User: The target is the Myb/SANT-like domain-containing protein of Aphanomyces astaci.

Target sequence: MVLDAATPKAKAGKRKEKKASSETKRSVRWCDESVATLFRLRYDSHLAKRFESKNNAEKKTAYVMLAAELSVAMESDYSVAQVQDKVRKFDFVV

Starting nanobody, numbered sequentially: EVQVVESGGGLVQPGGSLRLSCAASGFSSSSYILIIGWYRQAPGNQHERVAIILANGYAIYPDSVKGRFTISRDNAKNTGYLQMNSLKSEDTAVYYCATYIRDSRGDDYEYWGQGTQVTVSS

A model of the two together, with the target as the first chain:
Amino acid sequence: MVLDAATPKAKAGKRKEKKASSETKRSVRWCDESVATLFRLRYDSHLAKRFESKNNAEKKTAYVMLAAELSVAMESDYSVAQVQDKVRKFDFVV
Amino acid sequence: EVQVVESGGGLVQPGGSLRLSCAASGFSSSSYILIIGWYRQAPGNQHERVAIILANGYAIYPDSVKGRFTISRDNAKNTGYLQMNSLKSEDTAVYYCATYIRDSRGDDYEYWGQGTQVTVSS
């Protein structure tokens, strides 16, 4: 089920007990293609209309869908927080 | 220091045209612009996005300007352009250029210009 969890975290959460600095920069997995794909999905796809809602809950759902669709397209786990942060200045929400 | 500077604003009659420029500078040759966007704000209103152009040249417009405005970029000059045709009084606003720039470490930063006034008035 694609939406079993509004994946509040893309990460598994289950930490193997490695002590090393195998901590990667989880918030940094943007490449030119994923940024382009994010902006195309946000502004020029079926999702664009959902972001026109004035209902905050519907906008939050739209961000969940955006993160999910981006993650499928890129075959990588992009969180809702990553997606909101990357786009919100261009949405002029800042 | 990175700078983004808009130019080309002015006063024009309805039906007229203007071309805005957005020049970005002050970053190393290993950095590059991922996205250029144009936004506008009229007094008392929130900012409205009017165009964005991606690194590969793909451009996106809201319905309010589609068919009248064209965004383009010249990567060699680190410059974006907004050609505005068939201008209407409701296009009157301060126009801002925003850029996402990727640095040599792969980090992205957003920079905004100071804005250029466009006034469409009979």

All structures and effects on binding here are computed, not measured.

In round 1, binder R102 in CDR3 forms a salt bridge with target D32, hydrogen-bonds to the W30 backbone and touches C31. Does R102->L weaken or strengthen binding?

Reply: It is predicted to weaken binding sharply, and no reliable pose emerges. Leucine can supply neither the charge nor the hydrogen bond, which probably explains the loss.

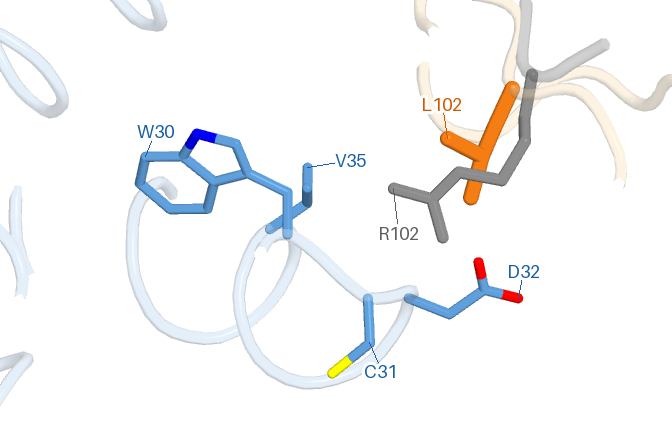
R102->L on the earlier pose, with the old side chain gray, the new one orange, and target W30, C31, D32 and V35 blue. These views use one predicted model apiece and draw its polar contacts as dashes; the description keeps to bonds found in a majority of the models.

User: Binder Y32 in CDR1 rests against target D32 and hydrogen-bonds to it. How do you rate Y32->K?

Reply: Harmful, most likely. The variant cannot be placed with confidence, so the cause is unclear, but a positive charge near this aspartate seems insufficient by itself.

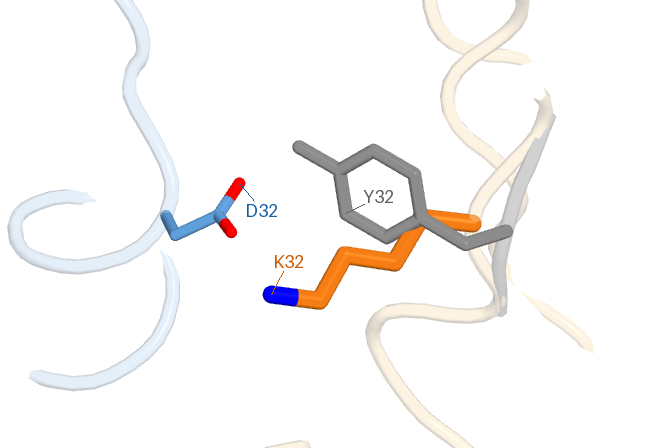
Y32->K on the earlier pose, beside target D32.

User: Back at binder R102, which contacts target W30, C31 and D32, would binding stay the same with only R102->G?

Reply: No, it is expected to decrease. The pose is uncertain, but glycine leaves no side chain to reach the target and may also loosen CDR3.

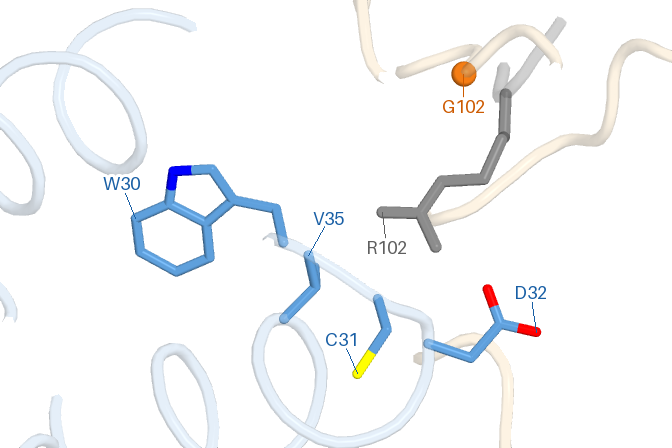
R102->G with target W30, C31, D32 and V35.

User: Binder Y100 in CDR3 lies against target K86 and F90 and hydrogen-bonds to the K86 backbone. Would binding suffer with Y100->F?

Reply: No, predicted binding holds steady, and the mutation is not kept. In a shifted pose, phenylalanine retains only target F90. Binder H47 gains target V94, while binder A98 loses target F90. The hydroxyl appears dispensable.

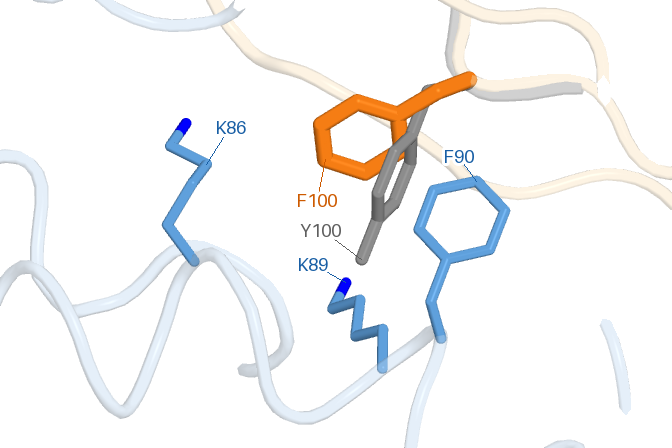
Y100->F on the new pose, with target K86, K89 and F90.

User: Binder D108 in CDR3 forms a salt bridge with target K86. Does D108->S weaken or strengthen binding?

Reply: It weakens modelled binding and leaves no dependable pose. Neutral serine presumably cannot replace the attraction between aspartate and lysine.

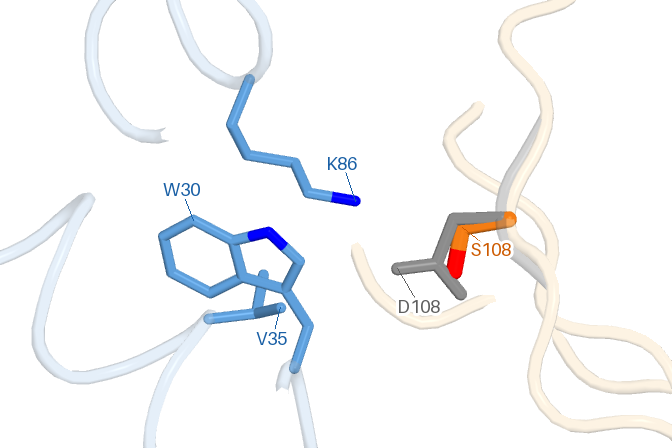
D108->S on the earlier pose, with target W30, V35 and K86.

User: How do you rate Y100->L, replacing the binder tyrosine that meets target K86 and F90?

Reply: Beneficial, according to the prediction, so this becomes the working design. The pose shifts, and leucine keeps target F90 while giving up K86. Since phenylalanine brings no gain, a smaller, branched hydrophobic side chain may fit here better than a ring.

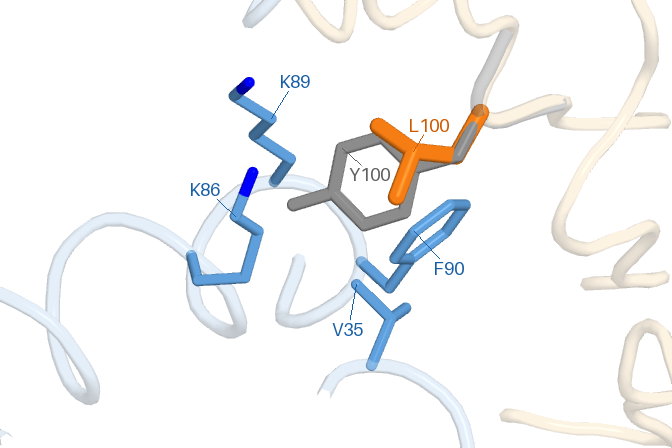
Y100->L on the new pose, with target V35, K86, K89 and F90.

User: Binder Y58 in CDR2 touches target R40 and D44, hydrogen-bonding to the latter. If Y58->H were the only difference from the working design, would binding remain the same?

Reply: Yes, it is computed to stay about level, and tyrosine is retained. Despite a shift in pose, histidine still touches target R40 and hydrogen-bonds to D44, so either polar ring seems adequate.

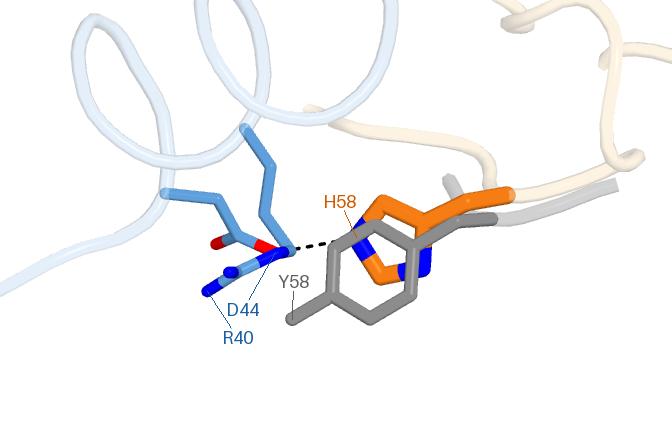
Y58->H with target R40 and D44.

User: Binder L34 in CDR1 sits against target D32. Would binding suffer with L34->F?

Reply: Yes, predicted binding suffers badly. There is no trustworthy pose to inspect, but the larger, rigid ring may crowd the target helix.

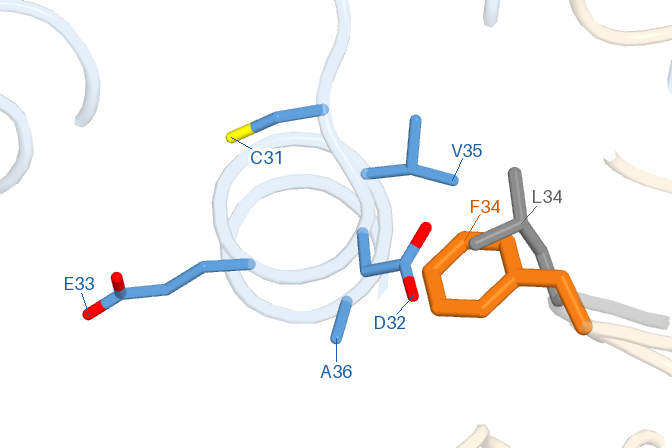
L34->F with target C31, D32, E33, V35 and A36.

User: Binder R105 in CDR3 only grazes target R15. Does R105->Y weaken or strengthen binding?

Reply: Neither; modelled binding is steady, and arginine stays. Tyrosine finds no lasting contact with the target, suggesting that this position contributes little to the interface.

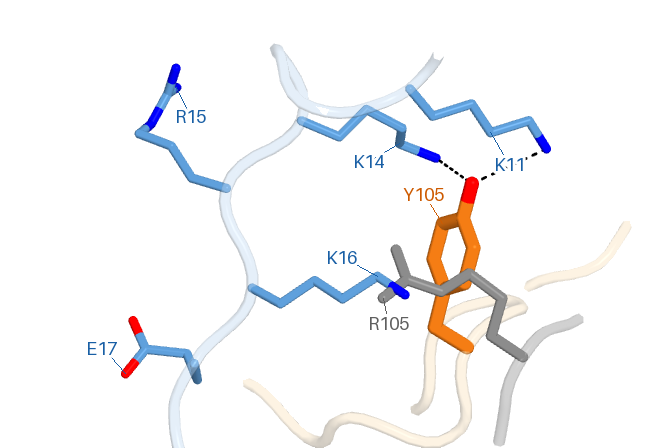
R105->Y with target K11, K14, R15, K16 and E17.

User: Binder I35 in CDR1 nestles against target V35, F39 and F90. How do you rate I35->Y?

Reply: Very harmful, most likely. No convincing pose results. This hydrophobic patch probably has trouble accommodating tyrosine's bulk and polar hydroxyl.

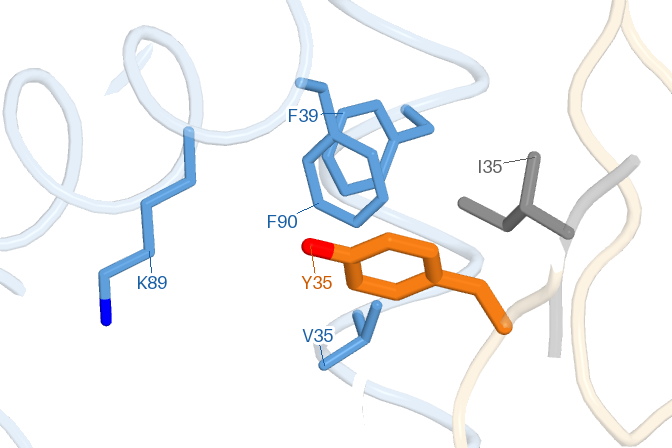
I35->Y with target V35, F39, K89 and F90.

User: In the working design, binder R102 pairs with target D32 and hydrogen-bonds to the W30 backbone. Would R102->N alone leave binding the same?

Reply: No, it is predicted to decrease, with the binder's placement unresolved. Asparagine can form hydrogen bonds, but it is short and neutral, so polarity alone apparently cannot stand in for arginine.

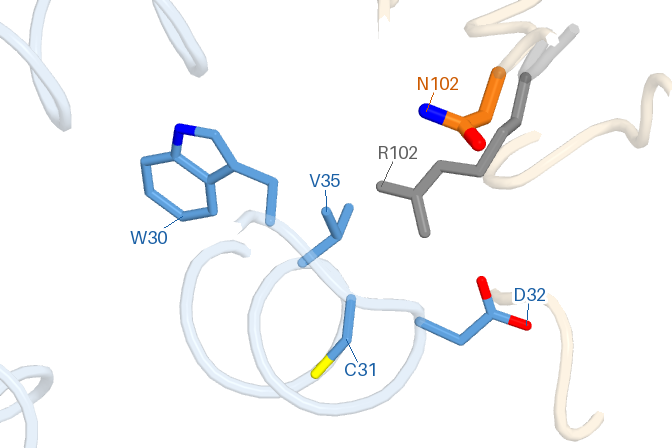
R102->N on the earlier pose, with target W30, C31, D32 and V35.

User: Binder Y32 still touches and hydrogen-bonds to target D32. Would binding suffer with Y32->R?

Reply: No, it is actually expected to improve, and the mutation joins Y100->L in the working design. Arginine lies against target D32 and forms a salt bridge with it. As the pose shifts, binder L34, L54 and E110 gain contacts with target V35, R40 and F90, respectively. Arginine's longer reach and forked tip may engage the aspartate better than lysine can, although the lysine round uses an earlier design.

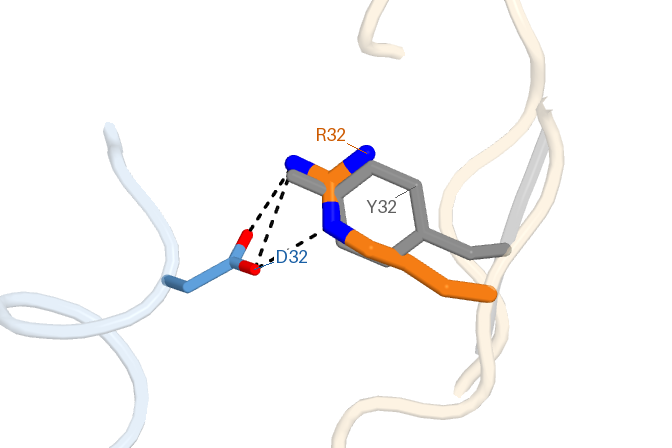
Y32->R beside target D32.

User: Binder E110 in CDR3 now touches target F90 and F92. Does E110->P weaken or strengthen binding?

Reply: It strengthens predicted binding and is carried forward. Proline rests on target K89 instead, and the backbone of binder D108 gains a hydrogen bond to that lysine. Binder A98 trades target F92 for F90. Proline may hold the loop in a shape that suits this helix.

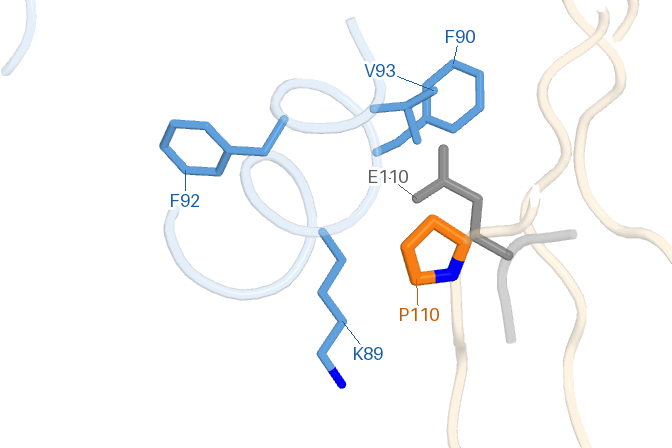
E110->P with target K89, F90, F92 and V93.

User: Binder R102 now pairs with target D32 but also lies near the like charge of target K86. How do you rate R102->T?

Reply: Harmful, by the prediction. Threonine makes no stable target contact. Binder A98 loses target F90, and binder D108 and P110 lose target K89, although binder L54 gains target F39 and binder L100 gains target K89. The salt bridge seems to be worth more than any relief from repulsion.

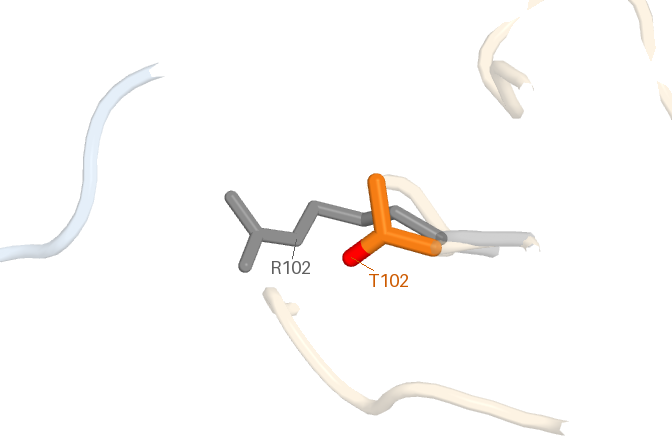
R102->T on the new pose, with no target residue close enough to draw.

User: Binder I52 in CDR2 leans on target Y43. If I52->W were the only change, would binding remain the same?

Reply: No, computed binding decreases. The pose shifts, tryptophan reaches target F39, Y43 and F90, and binder R102 picks up target C31. These added contacts do not explain the decline, though making room for the large ring might strain the fit.

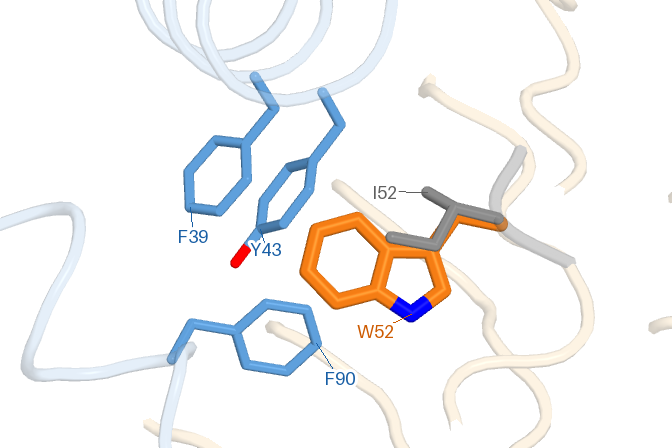
I52->W on the new pose, with target F39, Y43 and F90.

User: Binder T99 in CDR3 just brushes target F90. Would binding suffer with T99->F?

Reply: Yes, it is predicted to suffer. Phenylalanine also makes only glancing contact with target F90, so the interface offers no explanation. The ring may disturb the base of the binder's own loop.

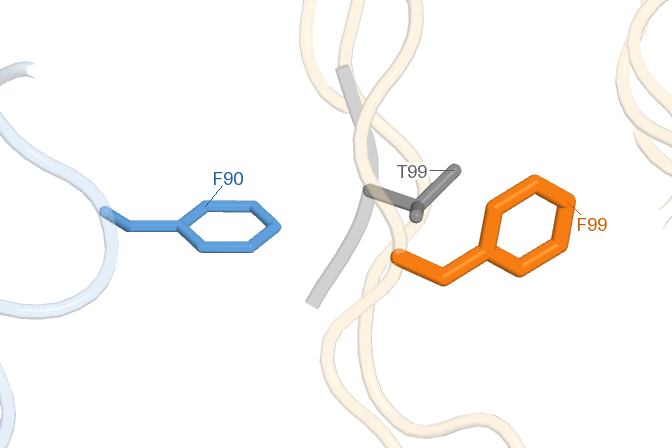
T99->F beside target F90.

User: Which design ranks highest overall?

Reply: The one carrying Y32->R + Y100->L + E110->P. It is predicted to bind far better than the start, with moderate confidence in the modelled interface.

Final sequence: EVQVVESGGGLVQPGGSLRLSCAASGFSSSSRILIIGWYRQAPGNQHERVAIILANGYAIYPDSVKGRFTISRDNAKNTGYLQMNSLKSEDTAVYYCATLIRDSRGDDYPYWGQGTQVTVSS

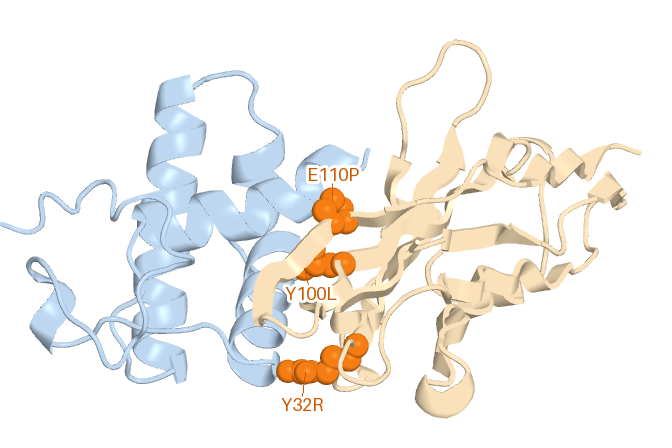
The final complex, with the target pale blue, the binder pale orange and side chains that differ from the start as orange spheres.

User: What does this target want from a binder?

Reply: The predictions favor a compact hydrophobic center flanked by charge pairs. Target F39 and F90 suit branched side chains such as binder I35 and L100, with binder Y39 and A98 also meeting F90. Nearby, binder L34 covers target V35, and binder I52 covers target Y43.

Target D32 is best served by arginine at binder positions 32 and 102, and target K86 by aspartate at binder position 108. Proline is favored at binder position 110, beside target K89. At binder position 58, either tyrosine or histidine can hydrogen-bond to target D44.

The predictions argue against removing the charge of binder R102 or D108, assuming lysine can do arginine's job at binder position 32, or placing bulky rings at binder positions 34, 35, 52 and 99. A side chain that touches more of the target does not necessarily give stronger predicted binding.